# Designing a nanobody against an anti-sigma factor antagonist

The nanobody covers a patch of its target, an anti-sigma factor antagonist, formed by the ends of two helices and the loops that follow them. Leucine, isoleucine and alanine lie there among charged and polar side chains.

Target sequence: MALPQLNVHRHDRNTHALLTLAGEIDLTTAPLVRAALTECLRDGIRTVDVDLTAITFCDGSGLNAFLTAYQIAHEAGTTVQLHHPPPPTARVIEITGSGFLLHELHALPRTPAARRVPAASGGAL

Starting nanobody: QVQLVESGGALVQPGGSLRLSCAASGFISKYAILRWYRQAPGKEREWVAGMIKIDGDASYEDSVKGRFTISRDDARNTVYLQMNSLKPEDTAVYYCNVQPKRDYWGQGTQVTVSS

Computed backbone of the complex, before any changes:
């Protein structure tokens, strides 16, 4: 069993989840991103912010797998937004026609302002 | 519009089993997220289990993992929670939640686990 080339860290506050991704998004790691997103949906998260600051590689195959999970979230009414893509990653997002994921970047926090850990069990609905 | 009605709550002995049902009226998208929550007396409502309709994968709160199973019957437009090995700490009002574009909630069904 190979170790993934992508690390995903999740931090929740109420119905918000911050996913911090580090490493590479490609066909082999995309299932990890998709699983993290769908678990957020099952857990009752209403807003997912994805921090791409530490992404070192992203190709179209990896992005496409992410878009499948995005479609589920969108149809369910859960917001998913991408933040701080490095320039090569941002270019892949735009070239593949996925620029809509970036439209709300400046409306969301980019700093670790929400990094304080709330109580592990919150009944926020 | 979707209306949800839970049923199946009852008084059971510790170690017993119950199956809760959540009957939906109205269309539920294949992308809908199906969930169960519970609220014990004096406590906040807490998430118990969730499933995305289209992929069928389920997640569970740690204290119920291995004992509870969320499932659905698309033909009956119904969501289920099978609860096995019930403990007194499972005593709560159980709520069904369905998320298409907005949340829909049932009225709740009471589960009491007491010797």
């Amino acid at each position: 069993m190979a170790l993934p080339q992508l690390n995903v860290h999740r931090h929740d506050r109420n119905t918000h989840a911050l996913l911090t991704l580090a490493g590479e998004i490609d066909l082999t790691t995309a299932p990890l991103v998709r699983a993290a997103l769908t678990e957020c949906l099952r857990d009752g998260i209403r807003t997912v912010d994805v921090d791409l600051t530490a992404i070192t590689f992203c190709d179209g195959s990896g992005l496409n797998a992410f878009l499948t999970a995005y479609q589920i979230a969108h149809e369910a009414g859960t917001t998913v937004q991408l933040h701080h893509p490095p320039p090569p990653t941002a270019r892949v997002i735009e070239i593949t026609g996925s620029g809509f994921l970036l439209h709300e970047l400046h409306a969301l926090p980019r700093t670790p302002a929400a990094r304080r850990v709330p109580a592990a069990s919150g009944g926020a609905l | 519009q979707v209306q949800l009605v839970e049923s199946g709550g009852a008084l059971v002995q510790p170690g017993g089993s119950l199956r809760l049902s959540c009957a939906a009226s109205g269309f539920i998208s294949k992308y809908a997220i199906l969930r169960w929550y519970r609220q014990a007396p004096g406590k906040e409502r807490e998430w118990v289990a969730g499933m995305i309709k289209i992929d069928g994968d389920a997640s569970y709160e740690d204290s119920v993992k291995g004992r509870f199973t969320i499932s659905r019957d698309d033909a009956r437009n119904t969501v289920y929670l099978q609860m096995n090995s019930l403990k007194p700490e499972d005593t709560a009002v159980y709520y069904c939640n369905v998320q298409p574009k907005r949340d829909y909630w049932g009225q709740g069904t009471q589960v009491t686990v007491s010797s």

Every structure and binding effect here is a presumably sensible guess from a structure prediction model, and none has been measured. Numbering runs sequentially along each chain rather than by an antibody scheme. Each trial mutates the template, meaning the best nanobody so far.

1. Problem: Tyr31 in CDR1 hydrogen-bonds to target Gln71 and rests against Ile72 and Glu75, while the binder's Asp57 and Pro100 only graze the surface. What does Tyr31His + Asp57Thr + Pro100Leu do? Solution: It ranks far lower, with no reliable placement on the target. The smaller histidine may cover the helix less well, but any of the mutations could be responsible.

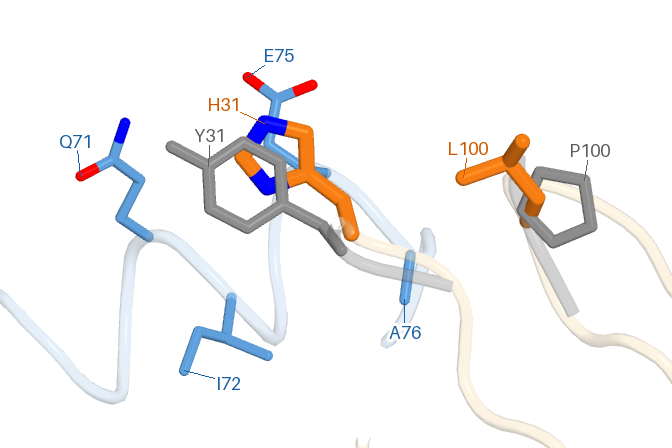
Tyr31His and Pro100Leu overlaid on the template's pose near target Gln71, Ile72, Glu75 and Ala76, with old side chains gray, new ones orange and target residues blue. Dashes in these pictures mark polar contacts in a single prediction; the discussion ignores those that don't recur across predictions.

2. Problem: Ile54 in CDR2 leans on target Ile72. How does Ile54Thr fare? Solution: Predicted binding is much weaker. Threonine makes no lasting contact, probably because it is too short and polar to pair with the target's isoleucine.

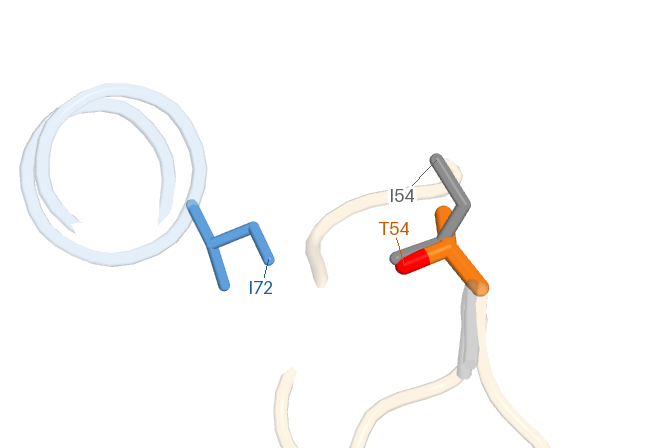
Ile54Thr beside target Ile72.

3. Problem: Ile33 sits against target Leu41 and Ala76, Arg35 hydrogen-bonds to the backbone of target Leu41 and Arg42, and Gly50 brushes target Arg42. What follows from Ile33Trp + Arg35Trp + Gly50Gln? Solution: It is expected to hurt greatly. No dependable complex emerges, plausibly because the added bulk crowds the middle of the interface.

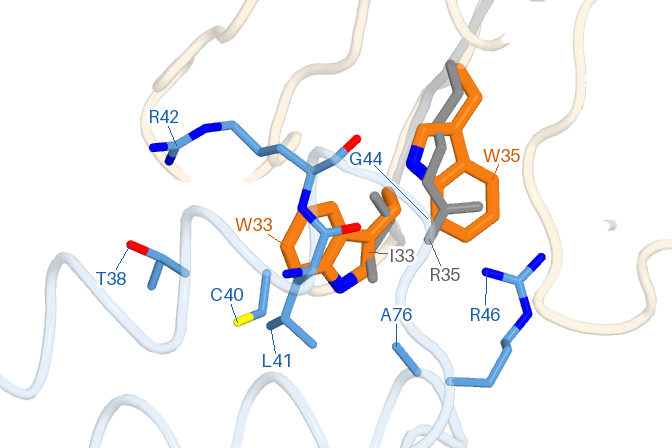
Ile33Trp and Arg35Trp overlaid near target Leu41, Arg42, Arg46 and Ala76.

4. Problem: Tyr31 lies along target Gln71, Ile72 and Glu75, Ile52 nestles among target Thr38, Leu41, Arg42 and Ile72, and Asn97 just reaches target Arg46. Where does Tyr31Val + Ile52Pro + Asn97Gln rank? Solution: Far lower, and its position on the target is uncertain. Shrinking two contacting side chains may be the cause, and proline could also distort CDR2.

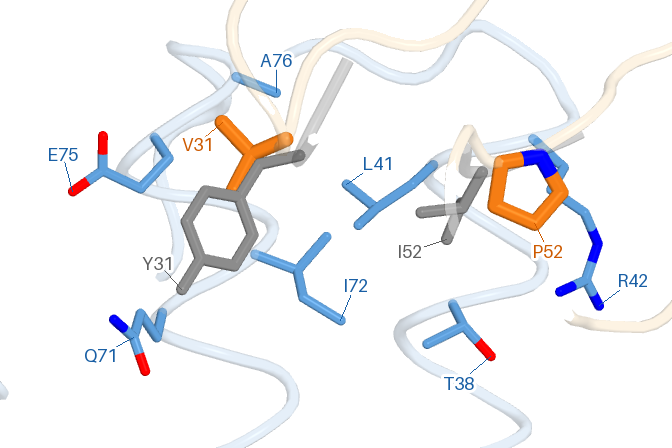
Ile52Pro and Tyr31Val overlaid near target Leu41, Arg42, Gln71 and Ile72.

5. Problem: Gly50 skims target Arg42, while Pro100 and Lys101 in CDR3 lightly touch the helix end around target Glu75 and Ala76. What does Gly50Gln + Pro100Asn + Lys101Asn do? Solution: Predicted affinity decreases sharply, and no clear binding mode appears. Such faint contacts do not explain this. Gly50Gln also occurs in trial 3, so space there may be limited, but neither trial isolates it.

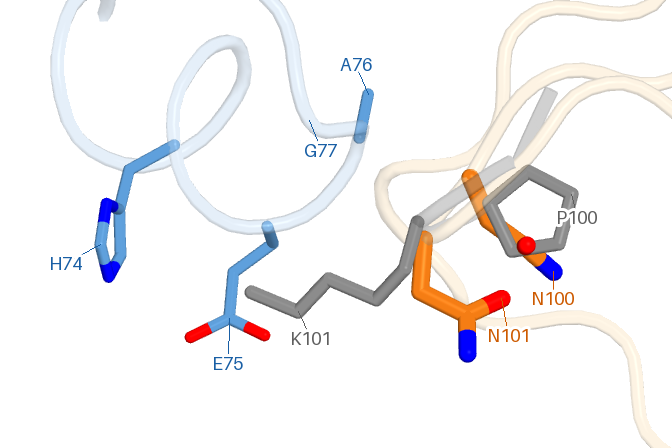
Lys101Asn and Pro100Asn overlaid near target His74, Glu75, Ala76 and Gly77.

6. Problem: Ile52 touches both target helices, Ser59 hydrogen-bonds to target Arg42, and Pro100 grazes target Glu75, Ala76 and Gly77. How does Ile52Val + Ser59Asn + Pro100Gln fare? Solution: It is predicted to improve binding and becomes the template. Asn59 hydrogen-bonds to both target Arg42 and Asp43, Val52 keeps only target Leu41 and Arg42, and Gln100 stays peripheral. Salt bridges appear from Asp55 to target Arg42 and from Lys101 to target Glu75. These polar gains may outweigh the lost packing.

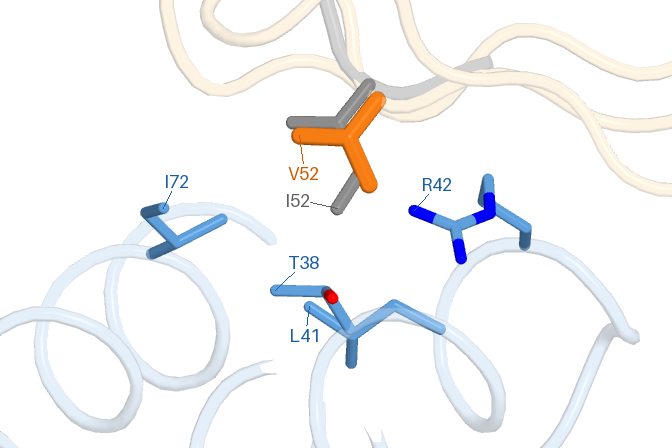
Ile52Val among target Thr38, Leu41, Arg42 and Ile72.

7. Problem: Asp57 brushes target Arg42, Lys101 pairs with target Glu75 and bonds backbone to backbone with Glu75 and Ala76, and Asp103 forms a salt bridge with target Arg46. What comes of Asp57Leu + Lys101Arg + Asp103Val? Solution: It ranks far lower and cannot be placed with confidence. Valine has no charge to offer the target's arginine, which is one likely contributor.

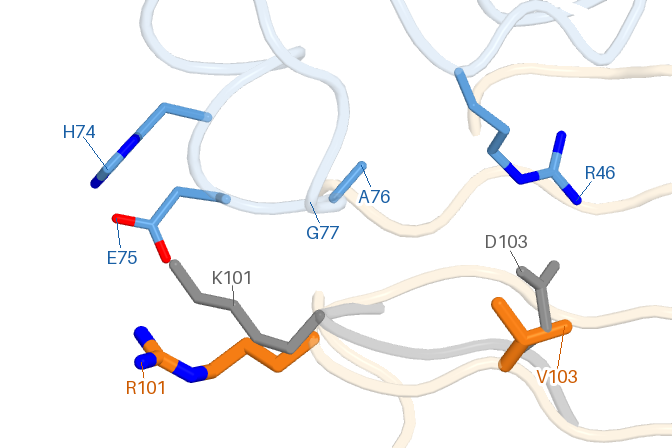
Lys101Arg and Asp103Val overlaid near target Arg46, Glu75 and Ala76.

8. Problem: Ala58 hardly meets target Arg42, Asn59 bonds to target Arg42 and Asp43, and Asp103 pairs with target Arg46. What is the effect of Ala58Pro + Asn59Ser + Asp103Glu? Solution: Predicted binding is much weaker. Glu103 keeps the salt bridge and Asp57 gains a backbone hydrogen bond to target Arg42, but Ser59 misses target Asp43. The binder's Val52 and Gln99 also lose contacts, suggesting a wider shift in fit.

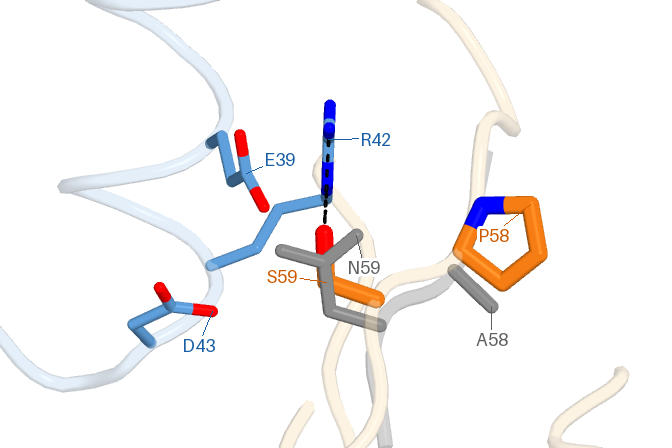
Asn59Ser and Ala58Pro near target Glu39, Arg42 and Asp43.

9. Problem: Ile33 in CDR1 contacts target Leu41 and Ala76. What happens with Ile33Phe? Solution: The mutation is predicted to impair binding severely, leaving no trustworthy pose. Both residues are hydrophobic, so the ring's size or shape is probably at fault, consistent with the tryptophan in trial 3.

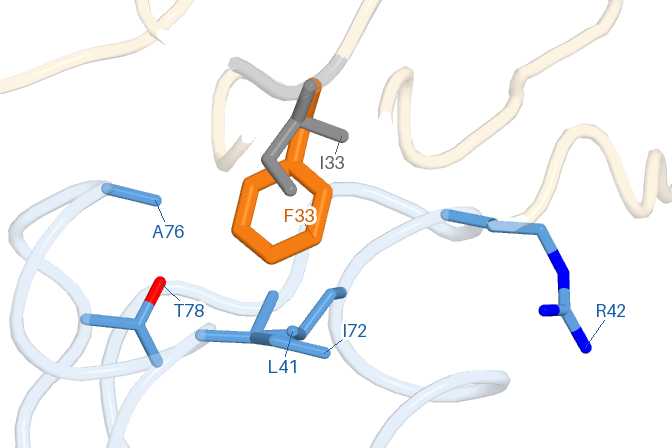
Ile33Phe overlaid near target Leu41, Ile72, Ala76 and Thr78.

10. Problem: Met51 in CDR2 makes only glancing contact with target Arg42. Where does Met51Trp rank? Solution: Far below the template. Tryptophan touches that arginine just as lightly, and the binder's Asp57 now rests against it, so the contacts leave the drop unexplained.

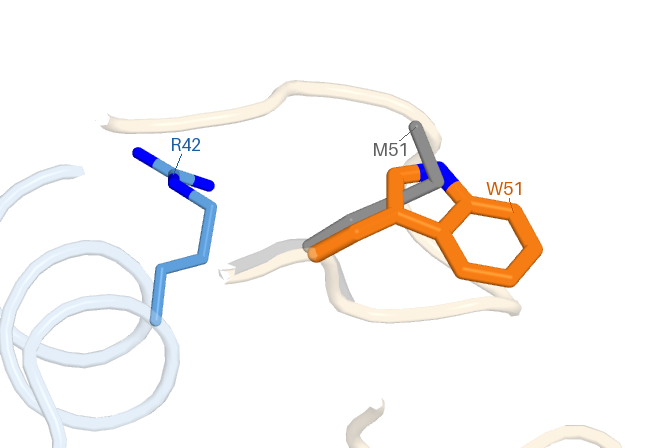
Met51Trp near target Arg42.

11. Problem: Arg35 hydrogen-bonds to the backbone of target Leu41 and lies against Gly44, close to the like charge of target Arg46. What does Arg35Asp do? Solution: Predicted affinity decreases greatly, and the complex is poorly defined. Aspartate is short and cannot donate a hydrogen bond to a backbone carbonyl, which may matter more than relieving the repulsion.

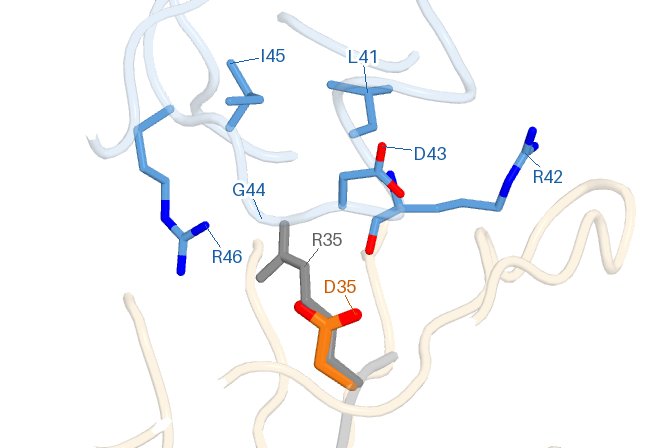
Arg35Asp overlaid near target Leu41, Gly44 and Arg46.

12. Problem: Val52 sits against target Leu41 and Arg42, while Gln100 and Arg102 skim the area of target Ala76. How does Val52Leu + Gln100Ser + Arg102Asp compare? Solution: It ranks lower. Leu52 adds contact with target Thr38, Ser100 remains marginal and Asp102 has no steady partner. Meanwhile Ile54 leaves target Ile72, and Asp55 and Asn59 lose their bonds to target Arg42. Leucine's shape may displace CDR2, though the other mutations could contribute.

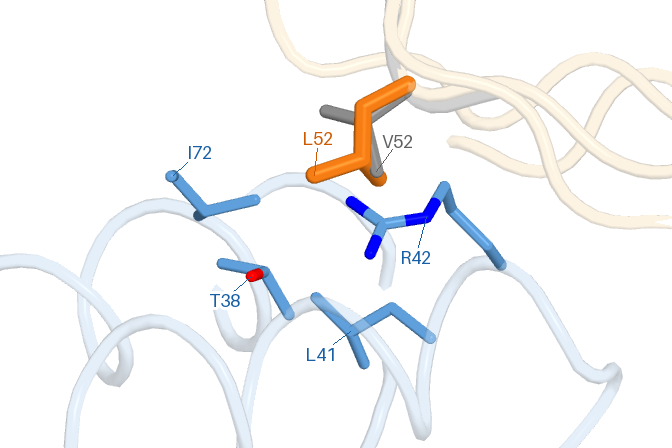
Val52Leu among target Thr38, Leu41, Arg42 and Ile72.

13. Problem: Asn59 hydrogen-bonds to target Arg42 and Asp43. What follows from Asn59Val? Solution: It is expected to hurt badly, and the model finds no convincing arrangement. A nonpolar side chain cannot make those bonds and probably suits this charged spot poorly.

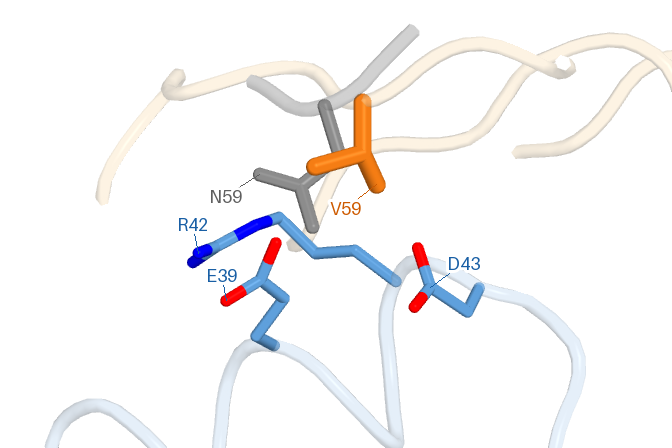
Asn59Val near target Glu39, Arg42 and Asp43.

14. Problem: Tyr31 bonds to target Gln71 and covers Ile72 and Glu75. How does Tyr31Asp fare? Solution: Predicted binding is far weaker, with the pose left in doubt. The likely reasons are loss of the ring's broad surface and a new negative charge near target Glu75.

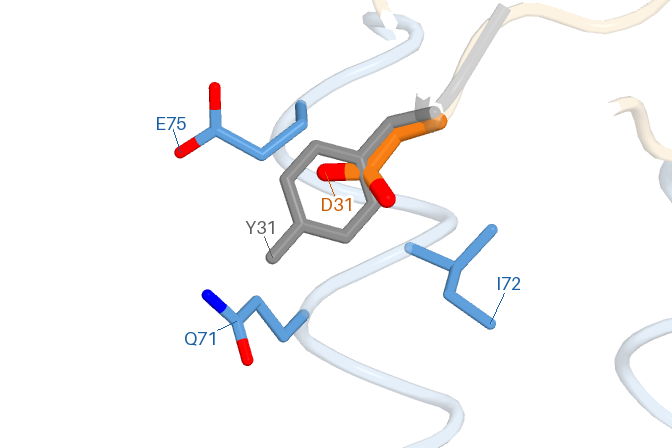
Tyr31Asp overlaid near target Gln71, Ile72 and Glu75.

15. Problem: Asp55 forms a salt bridge with target Arg42, Ala58 grazes it, and Asn59 bonds to it and to target Asp43. What does Asp55Asn + Ala58Asp + Asn59Thr do? Solution: It ranks much lower. Asp58 gains a backbone hydrogen bond to the arginine, but Asn55 disengages, Thr59 merely rests against it, and Val52 loses target Leu41. An acid at position 58 apparently cannot replace the lost polar contacts.

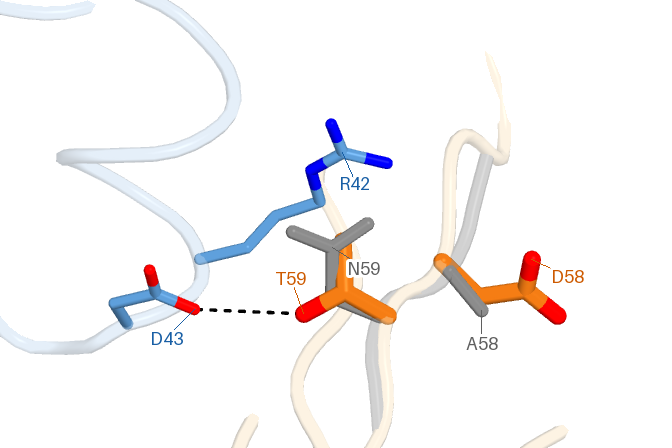
Asn59Thr and Ala58Asp near target Arg42 and Asp43.

16. Problem: Val52 contacts target Leu41 and Arg42, Asp55 pairs with that arginine, and Gln100 brushes target Glu75 and Ala76. What comes of Val52Ser + Asp55Gln + Gln100Glu? Solution: Predicted affinity decreases steeply, and no reliable complex forms. Lost hydrophobic contact, a lost charge pair and an acid near target Glu75 could each play a part.

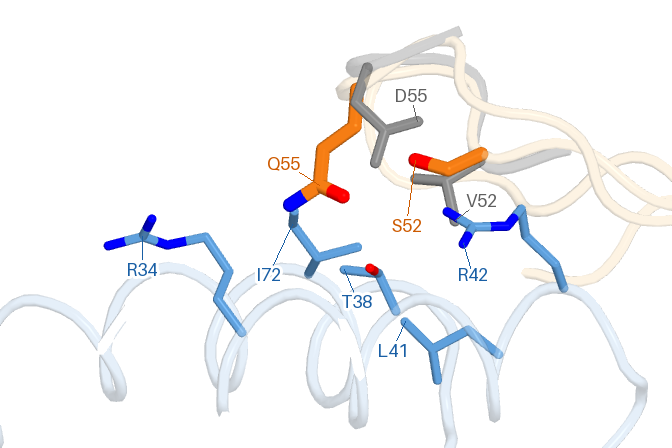
Val52Ser and Asp55Gln overlaid near target Thr38, Leu41 and Arg42.

17. Problem: Val52 lies against target Leu41 and Arg42. What is the effect of Val52Ile? Solution: Predicted binding is stronger, and this variant becomes the template. The restored isoleucine again reaches target Thr38 and Ile72, its extra carbon probably filling space between the helices. The gain in trial 6 therefore seems to come despite the valine.

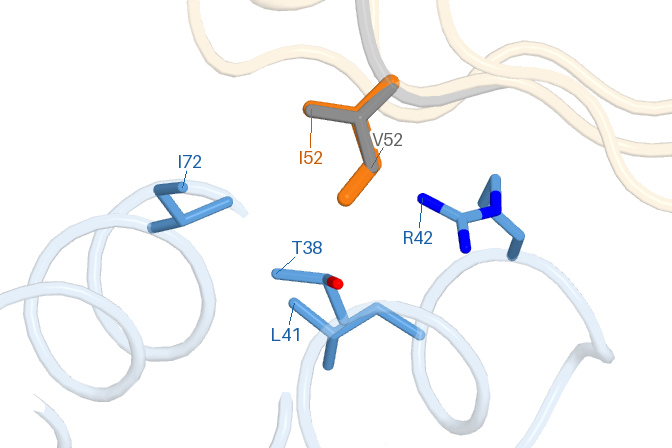
Val52Ile among target Thr38, Leu41, Arg42 and Ile72.

18. Problem: Ile52 spans both target helices, Asn59 now rests on target Arg42 and bonds to Asp43, and Lys101 makes backbone bonds to target Glu75 and Ala76. Where does Ile52Gln + Asn59Arg + Lys101Val rank? Solution: Far lower, without a credible pose. Glutamine brings polarity to a largely hydrophobic spot and the new arginine may repel target Arg42, though the effects cannot be separated.

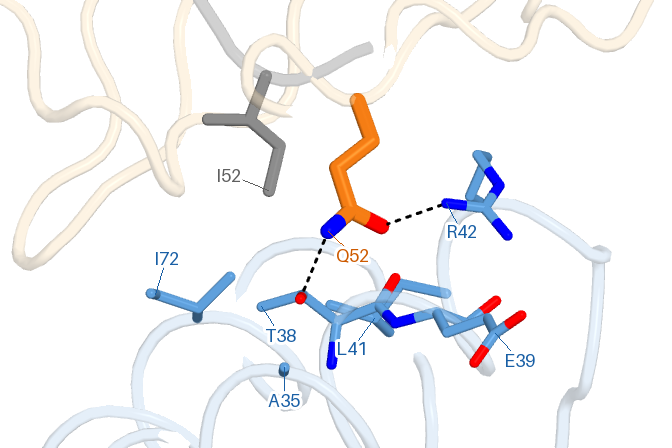
Ile52Gln near target Thr38, Leu41, Arg42 and Ile72.

19. Problem: Asp55 in CDR2 forms a salt bridge with target Arg42. What happens with Asp55Ser? Solution: It is predicted to impair binding greatly. Serine holds no steady contact, and Asn59 loses its bond to target Asp43, suggesting that the salt bridge also steadies the neighboring part of CDR2.

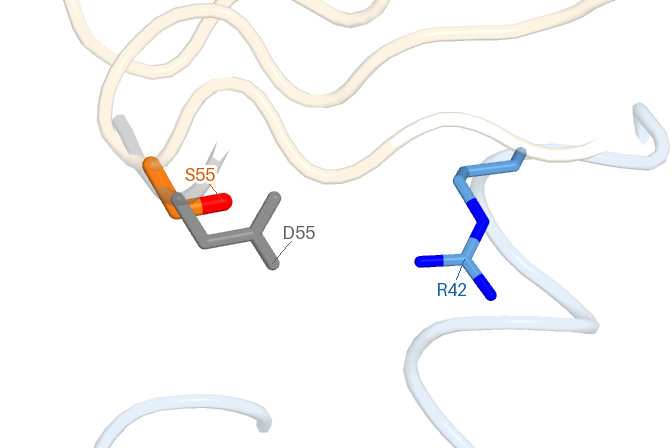
Asp55Ser near target Arg42.

The best design is the template from trial 17. It differs from the start by Ser59Asn + Pro100Gln, ranks far higher and has a confidently predicted interface. Asn59 has the more evident contacts, but neither mutation is tested alone.

Final nanobody: QVQLVESGGALVQPGGSLRLSCAASGFISKYAILRWYRQAPGKEREWVAGMIKIDGDANYEDSVKGRFTISRDDARNTVYLQMNSLKPEDTAVYYCNVQQKRDYWGQGTQVTVSS

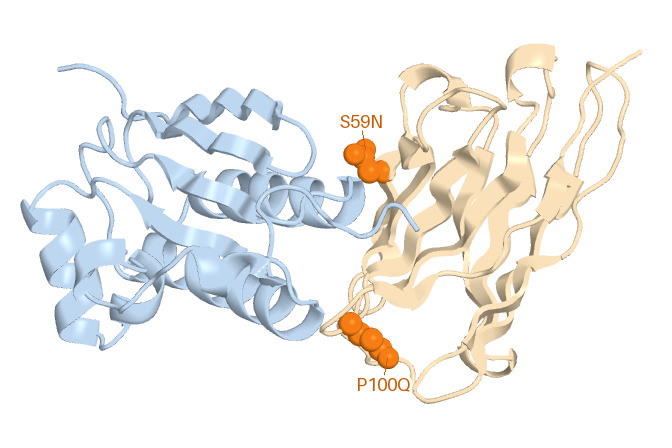
The final complex, with the target pale blue, the binder pale orange and the Ser59Asn and Pro100Gln side chains as orange spheres.

The predictions favor a binder that fits the hydrophobic surface between the two helices closely. Isoleucine is preferred to valine at position 52, where it reaches both helices, to phenylalanine at 33, against target Leu41 and Ala76, and to threonine at 54, against target Ile72. Tyr31 adds a broad ring and a hydrogen bond to target Gln71.

Around that center, they favor matched polar partners: an acid at 55 for target Arg42, asparagine at 59 for target Asp43, and arginine at 35 for the target's backbone. The modelled interface also includes Asp103 paired with target Arg46, framework Trp47 against target Arg42 and Asp43, and Gln99 and Lys101 bonded to the backbone around target Ala76, though no trial isolates these.

The predictions argue against large rings at 33 or 51, acids at 31 or 35, valine at 59 and removing the charge at 55. Glutamine at 50 and proline within CDR2 are also suspect, but appear only alongside other mutations.